The target was a dehydrogenase, and its binder was a 69-residue minibinder. The site spanned helices, strands and loops, combining an acidic patch, a phenylalanine on one strand and a cluster of aromatic and charged side chains.

Target sequence: MKDLLEAVHLYFEGIHECDVSKLKEVFHPESSLFDADNGNIFVETIDSFLEDLSMRTSPASVGQIMKSEVLMIDYLSPISSSVKIRIQTHKNVFVDHLAFVKGQNGWKIVSKVWHLEKEEKE

Starting binder: RRLTKADVEEIAAAAKPALKDGKLTFQDFLAFYPAFRAAHGDRFPKLTSDRENRRAYKLVLYDLDGRVN

Structure prediction before any mutation:
Amino acid sequence: MKDLLEAVHLYFEGIHECDVSKLKEVFHPESSLFDADNGNIFVETIDSFLEDLSMRTSPASVGQIMKSEVLMIDYLSPISSSVKIRIQTHKNVFVDHLAFVKGQNGWKIVSKVWHLEKEEKE
Amino acid sequence: RRLTKADVEEIAAAAKPALKDGKLTFQDFLAFYPAFRAAHGDRFPKLTSDRENRRAYKLVLYDLDGRVN
């Protein structure tokens, strides 16, 4: 059983490495990802996201140091939380709201809402 | 058929002249892709649904500069 911060760290690793197995472990299989841009709302299933990741060059593979942080944890109850994080992939800095619930096998992400916060200078 | 990584790279390279402030919007992609496909003798798949277009757009947007999480 993984505690919440272990689940968040597994998410950071999965994103940084583009590691499908790590992300399958922390995401609920029916979860979806959401963002908005120019008035358009985009929705993607975890399976579609993992397919895209398999085609990406990971930050880890090009020697990038992981830059991630937890900004806020808000518990709705002992088994439900919202976690705000920041993570950089290549030059892009993203912020996510990760909705977590605790199941029999630990904490799982059921929803990811994300936003491109900024680009870092290289 | 599905878009391969090589397909996405070719589409993204062709879309670079159409960037506005270094960004490709979804509406710009919708205008761009049919012309791109016609210019390549229909070697690339026809995108007939909103879902297909949104997915292709995100793949291309990511290839251009990684703005997809």

The binder's third helix lay across the target's Phe42 and acidic patch (Glu44, Glu51 and Asp52), while its C-terminal tail reached the target's Phe94 and Trp114. All structures and outcomes here were computed, and none was tested experimentally.

## Mutant 1: K23N + N69L

In the starting binder, loop residue Lys23 formed a salt bridge with the target's Asp37. Terminal Asn69 rested against target Phe94 and Trp114 and hydrogen-bonded to Asp96 and Lys112. The replacements were predicted to be strongly deleterious. The binder shifted, Asn23 only grazed target Glu119, and Leu69 held no lasting contact, probably because its side chain cannot hydrogen-bond.

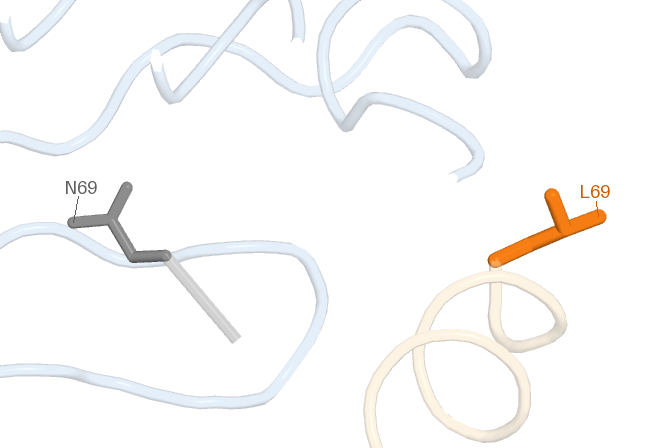
N69L, with the old binder overlaid on the new pose, has the old side chain gray and the new orange; target residues, blue elsewhere, are too distant to appear. Dashes in these pictures mark polar contacts in a single prediction; the text counts only contacts that most of the models share.

## Mutant 2: R55A + K58S + D65K + R67W

On the third helix, Arg55 engaged the target's acidic patch and Ser48, and Lys58 its Asp35 and Phe42. In the tail, Asp65 met target Asn92, and Arg67 met Leu116 and Glu119. This mutant was expected to reduce affinity sharply. It could not be placed reliably, plausibly because it removed the charges behind several salt bridges.

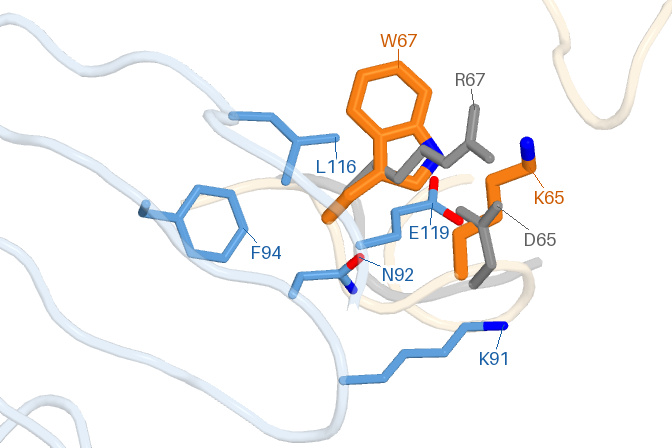
R67W and D65K near target Lys91, Asn92, Leu116 and Glu119.

## Mutant 3: Q27E + D65G

Gln27, on the binder's second helix, had no stable partner, while Asp65 hydrogen-bonded through its backbone to target Asn92. The pair was predicted to be beneficial, and this became the best design so far. Glu27 hydrogen-bonded to target Asn38 and Asn40, whose amides suit a carboxylate. Gly65 kept the backbone bond and may have eased the tail's turn, so either replacement could have helped.

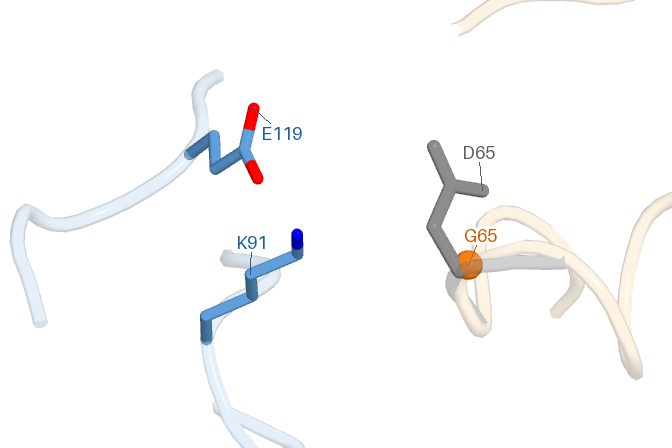
D65G beside target Lys91 and Glu119.

## Mutant 4: L59K + G66F

Leu59, on the third helix, brushed the target's Asp52 and Met55, and tail residue Gly66 made a backbone hydrogen bond to its Asn92. A large loss of affinity was predicted. Lys59 gained a salt bridge to target Asp52, but Phe66 lost contact, and bonds to target Asn38, Ile41 and Glu44 disappeared. The tail may need glycine's flexibility.

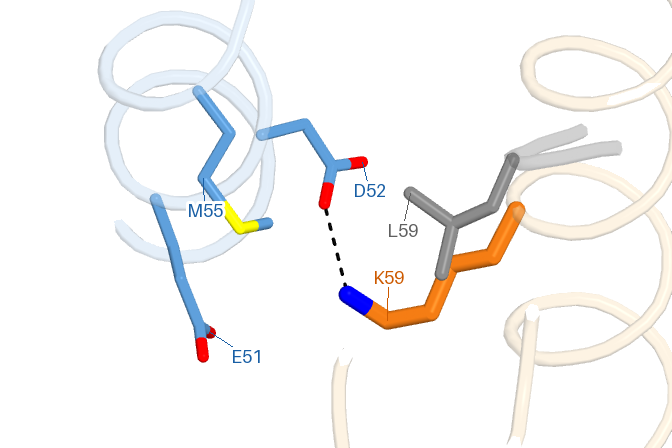
L59K facing target Glu51, Asp52 and Met55.

## Mutant 5: K5I + R54V + R55K + G66L

Lys5, on the first helix, skimmed target Met55. Arg54, on the third, bonded to the target's Ile41 backbone and leaned on its Phe42, while Arg55 held the acidic patch and Gly66 held target Asn92. The combination was predicted to be highly deleterious. Ile5 settled against Met55 and Lys55 kept much of arginine's network, but the bonds from positions 54 and 66 vanished, which may have outweighed new contacts elsewhere.

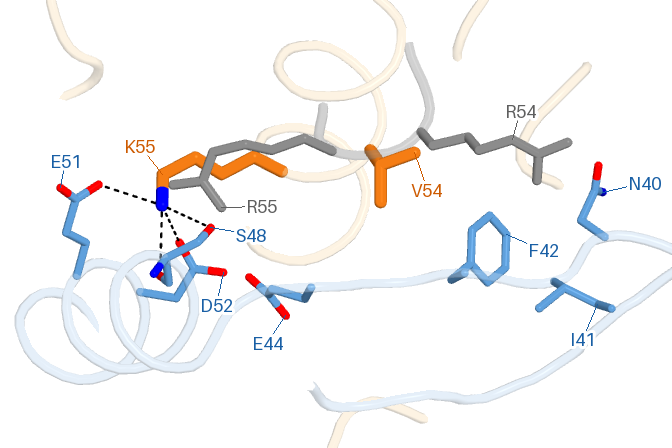
R55K and R54V with target Ile41, Phe42, Glu44, Glu51 and Asp52.

## Mutant 6: R54Q + Y57L

The binder's Arg54 and Tyr57 both lay against target Phe42, with Arg54 also bonding to Ile41. Replacing them was expected to reduce affinity greatly. Gln54 stayed on Phe42 without the hydrogen bond, and Leu57 scarcely reached the ring. Arginine's length and tyrosine's broad face seemed better suited to this strand.

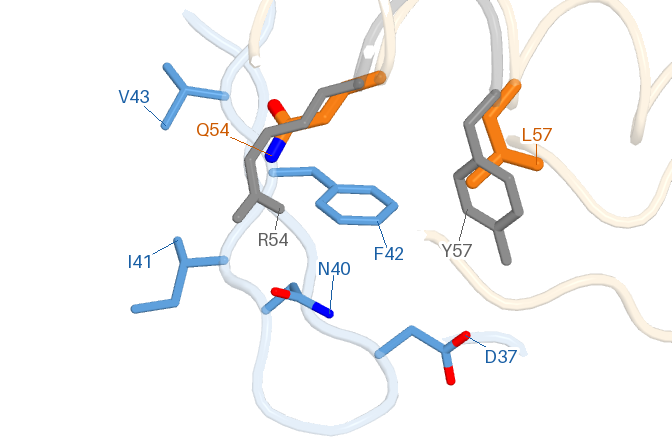
R54Q and Y57L around target Ile41 and Phe42.

## Mutant 7: L59W + Y62R + G66A + N69A

Leu59 sat near target Asp52, and Tyr62, on the same helix, rested on target Arg56. Gly66 and Asn69 supplied tail hydrogen bonds. These replacements were predicted to be severely deleterious, and no dependable pose emerged. Repulsion between the new arginine and target Arg56 may have compounded the loss of Asn69's amide.

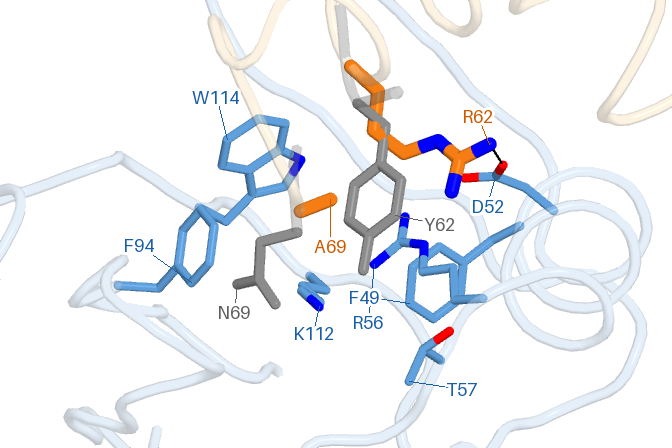
N69A and Y62R among target Arg56, Phe94, Lys112 and Trp114.

## Mutant 8: Y57W + Y62F + R67F + N69F

The binder's tyrosines touched target Phe42 and Arg56, while Arg67 paired with target Glu119 and Asn69 with Asp96 and Lys112. Affinity was expected to fall steeply. The binder's position became uncertain, suggesting that extra aromatic surface could not substitute for the tail's polar bonds.

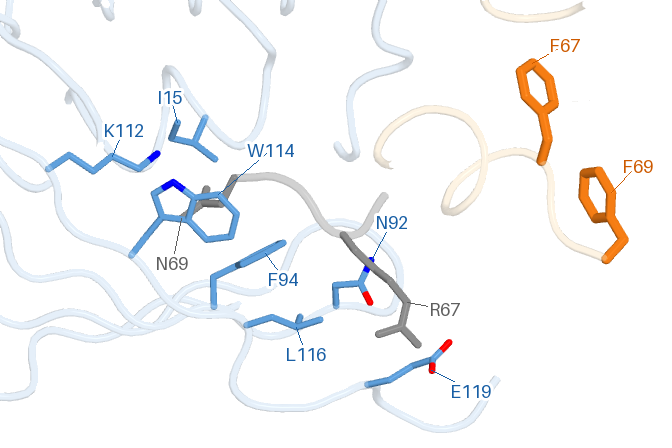
N69F and R67F, overlaid on the earlier pose, near target Phe94, Trp114 and Glu119.

## Mutant 9: R55Y + L59M + Y62M + N69A

Arg55 and Leu59 faced the target's acidic patch, Tyr62 its Arg56, and Asn69 its aromatic cluster. The mutant was predicted to be strongly deleterious. With no trustworthy pose to inspect, the loss of Arg55's charge and Asn69's amide was only a plausible explanation.

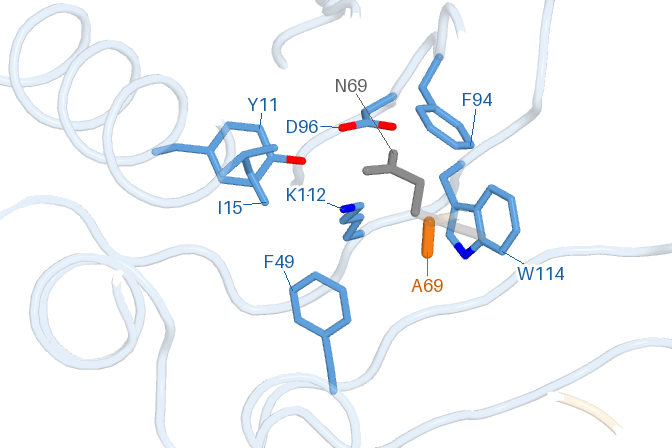
N69A with target Phe94, Asp96, Lys112 and Trp114.

## Mutant 10: R2K + E27A + P34A + L47Y

Near the binder's N-terminus, Arg2 formed a salt bridge with target Glu51. Glu27 bonded to target Asn38 and Asn40, while Pro34 (second helix) and Leu47 (a loop) had no steady partners. The set was expected to reduce affinity substantially. Lys2 kept its bridge, but Ala27 lost contact, and binder Arg54 and Arg55 shed bonds. The replacements outside the interface might also have disturbed the fold.

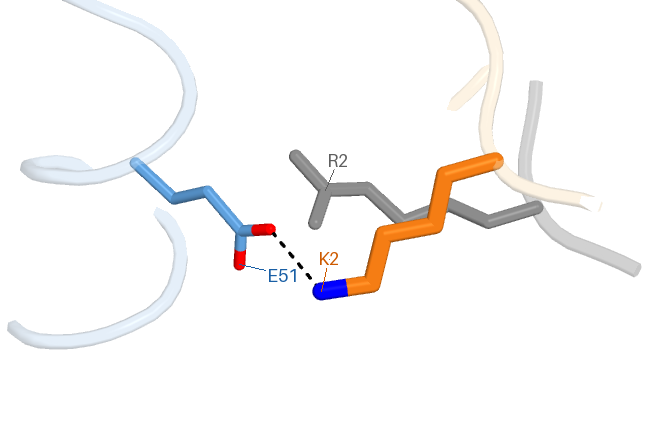
R2K opposite target Glu51.

## Mutant 11: K5R + E27D + R54I + Y62E

Lys5 lay near the target's Met55, Glu27 at its Asn38 and Asn40, Arg54 at its Ile41 and Phe42, and Tyr62 on its Arg56. The predicted effect was highly deleterious. Arg5 gained a hydrogen bond to the Met55 backbone and Glu62 a salt bridge to Arg56. These apparently could not compensate for the bonds lost with the shorter Asp27 and nonpolar Ile54.

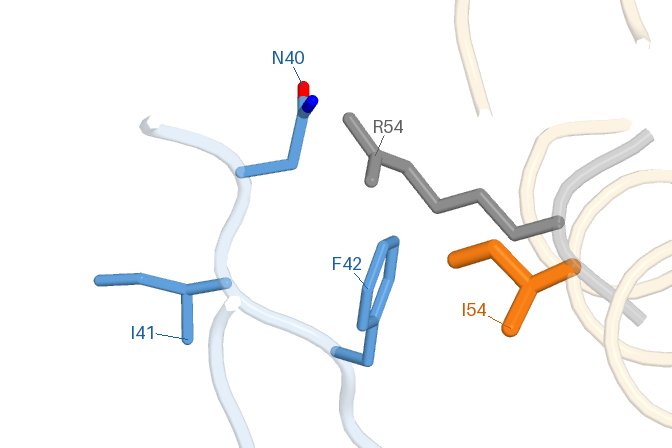
R54I beside target Asn40, Ile41 and Phe42.

## Mutant 12: E27Q + N69M

Glu27 hydrogen-bonded to the target's Asn38 and Asn40, and Asn69 to its Asp96 and Lys112. This pair was expected to reduce affinity sharply, and it left no credible pose. Because the starting binder had docked with Gln27, the likelier cause was methionine, which lacks asparagine's hydrogen-bonding amide.

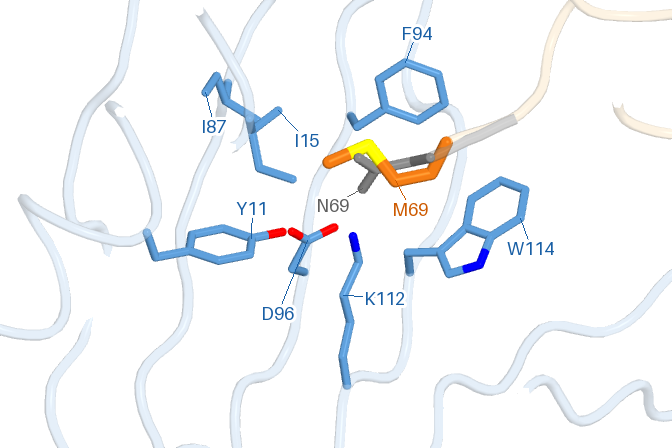
N69M amid target Phe94, Asp96, Lys112 and Trp114.

## Mutant 13: E27R + R54Y + Y62E + G66N

Glu27 and Arg54 held the target's stretch from Asn38 to Phe42, Tyr62 touched its Arg56, and Gly66 its Asn92. Together the replacements were predicted to be severely deleterious. The complex could not be modelled with confidence, perhaps because separate parts of the interface were disrupted at once.

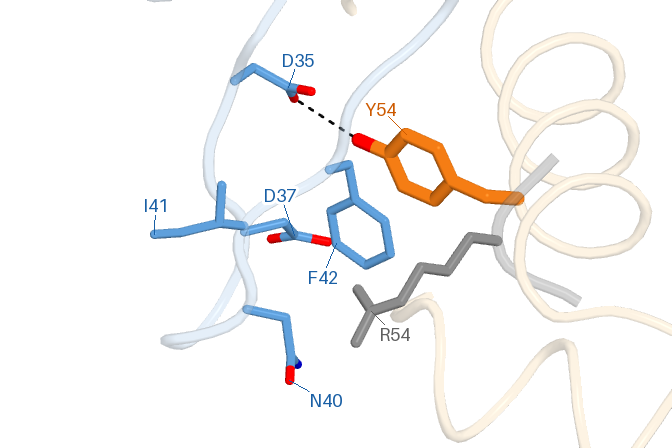
R54Y near target Asn40, Ile41 and Phe42.

## Mutant 14: R2K + D7E + K46N + L59Q

Arg2 paired with target Glu51, and Leu59 grazed target Asp52 and Met55. Asp7 (first helix) and Lys46 (a loop) made no lasting contact. This mutant was expected to enhance affinity and became the best design so far.

Lys2 now formed salt bridges with target Glu44 and Asp52 and a hydrogen bond with Ser48, all relinquished by binder Arg55. Gln59 only brushed Asp52. Since R2K had not done this in mutant 10, the accompanying replacements may have helped seat the lysine.

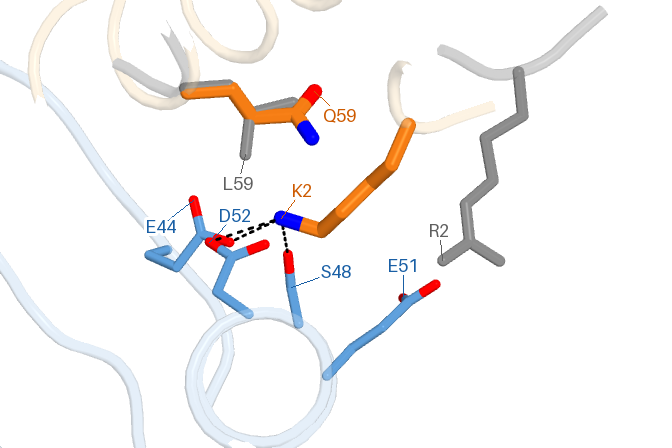
R2K and L59Q, with the old binder overlaid on the new pose, by target Glu44, Ser48, Glu51 and Asp52.

## Mutant 15: E27S + Y57K + K58R + Y62V

Tyr57 and Lys58 flanked target Phe42, with Lys58 also pairing with Asp35. Glu27 met the target's Asn38 and Asn40, and Tyr62 its Arg56. A large drop in affinity was predicted. No reliable arrangement appeared, possibly because losing both tyrosine rings stripped the helix of packing surface.

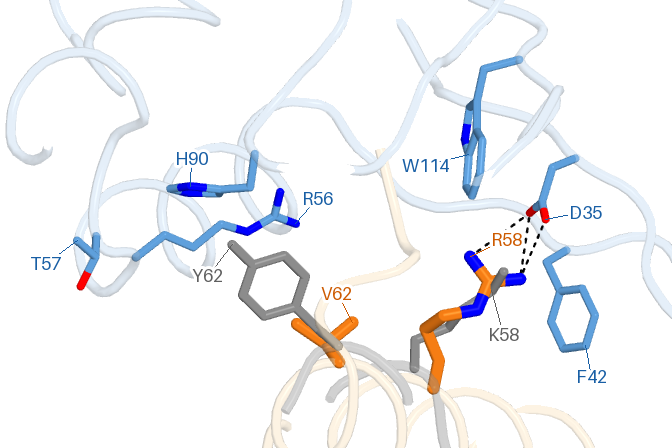
K58R and Y62V with target Asp35, Phe42 and Arg56.

## Mutant 16: F26W + K58L + R67Q + N69D

Phe26, on the second helix, joined Lys58 against target Phe42. Lys58 and Arg67 paired with target Asp35 and Glu119, and Asn69 bonded within the aromatic cluster. The mutant was predicted to be strongly deleterious, with no convincing pose. Removing positive charges while adding a carboxylate near target Asp96 probably suited this acidic site poorly.

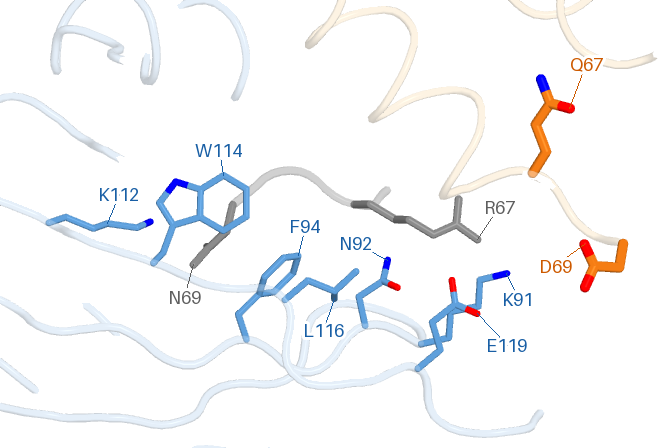
N69D and R67Q, overlaid on the earlier pose, near target Lys112, Trp114 and Glu119.

## Mutant 17: E27K + R67Y

Glu27 bonded to target Asn38 and Asn40. Arg67 lay on the target's Leu116 and paired with its Glu119, though close to its positive Lys91. The replacements were expected to reduce affinity greatly. Tyr67 nestled against target Arg56, Thr89, His90 and Phe94, but Lys27 hardly touched Asn38, and binder Arg54 lost its hydrogen bond. New packing apparently did not repay the lost polar contacts.

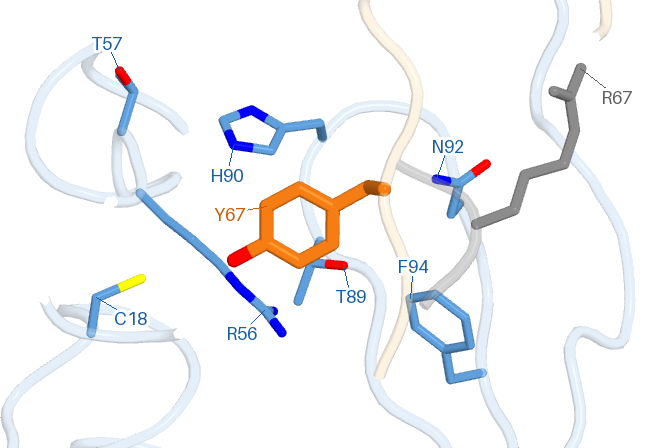
R67Y among target Arg56, Thr89, His90 and Phe94.

## What the predictions favored

The best design overall was mutant 14, carrying R2K + D7E + Q27E + K46N + L59Q + D65G. Its interface was modelled confidently, and its predicted affinity was far better than the starting binder's.

Final binder: RKLTKAEVEEIAAAAKPALKDGKLTFEDFLAFYPAFRAAHGDRFPNLTSDRENRRAYKQVLYDLGGRVN

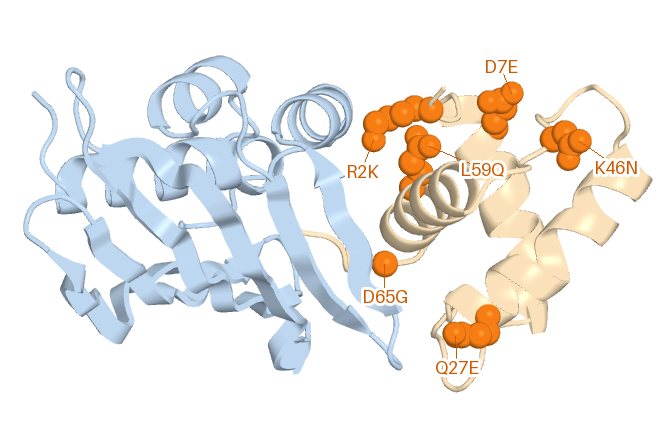
The final complex, with the target pale blue, the binder pale orange and side chains that differ from the start as orange spheres.

Every mutant combined replacements, so preferences at individual positions remained inferences. The predictions favored a positive side chain at the target's acidic patch, ultimately Lys2, and glutamate at binder position 27 facing target Asn38 and Asn40. Around target Phe42 they favored the binder's aromatic Phe26 and Tyr57, plus the long, basic Arg54 and Lys58, which both packed and made polar bonds. Binder Tyr62 covered target Arg56.

In the binder's tail, they favored glycines at 65 and 66 bonding to target Asn92, Arg67 pairing with target Glu119, nonpolar Val68 against target Trp114, and a small, neutral amide at 69. They argued against hydrophobic or acidic replacements at 69, anything larger than glycine at 66, positive charge at 27, and trading established hydrogen bonds for bulk.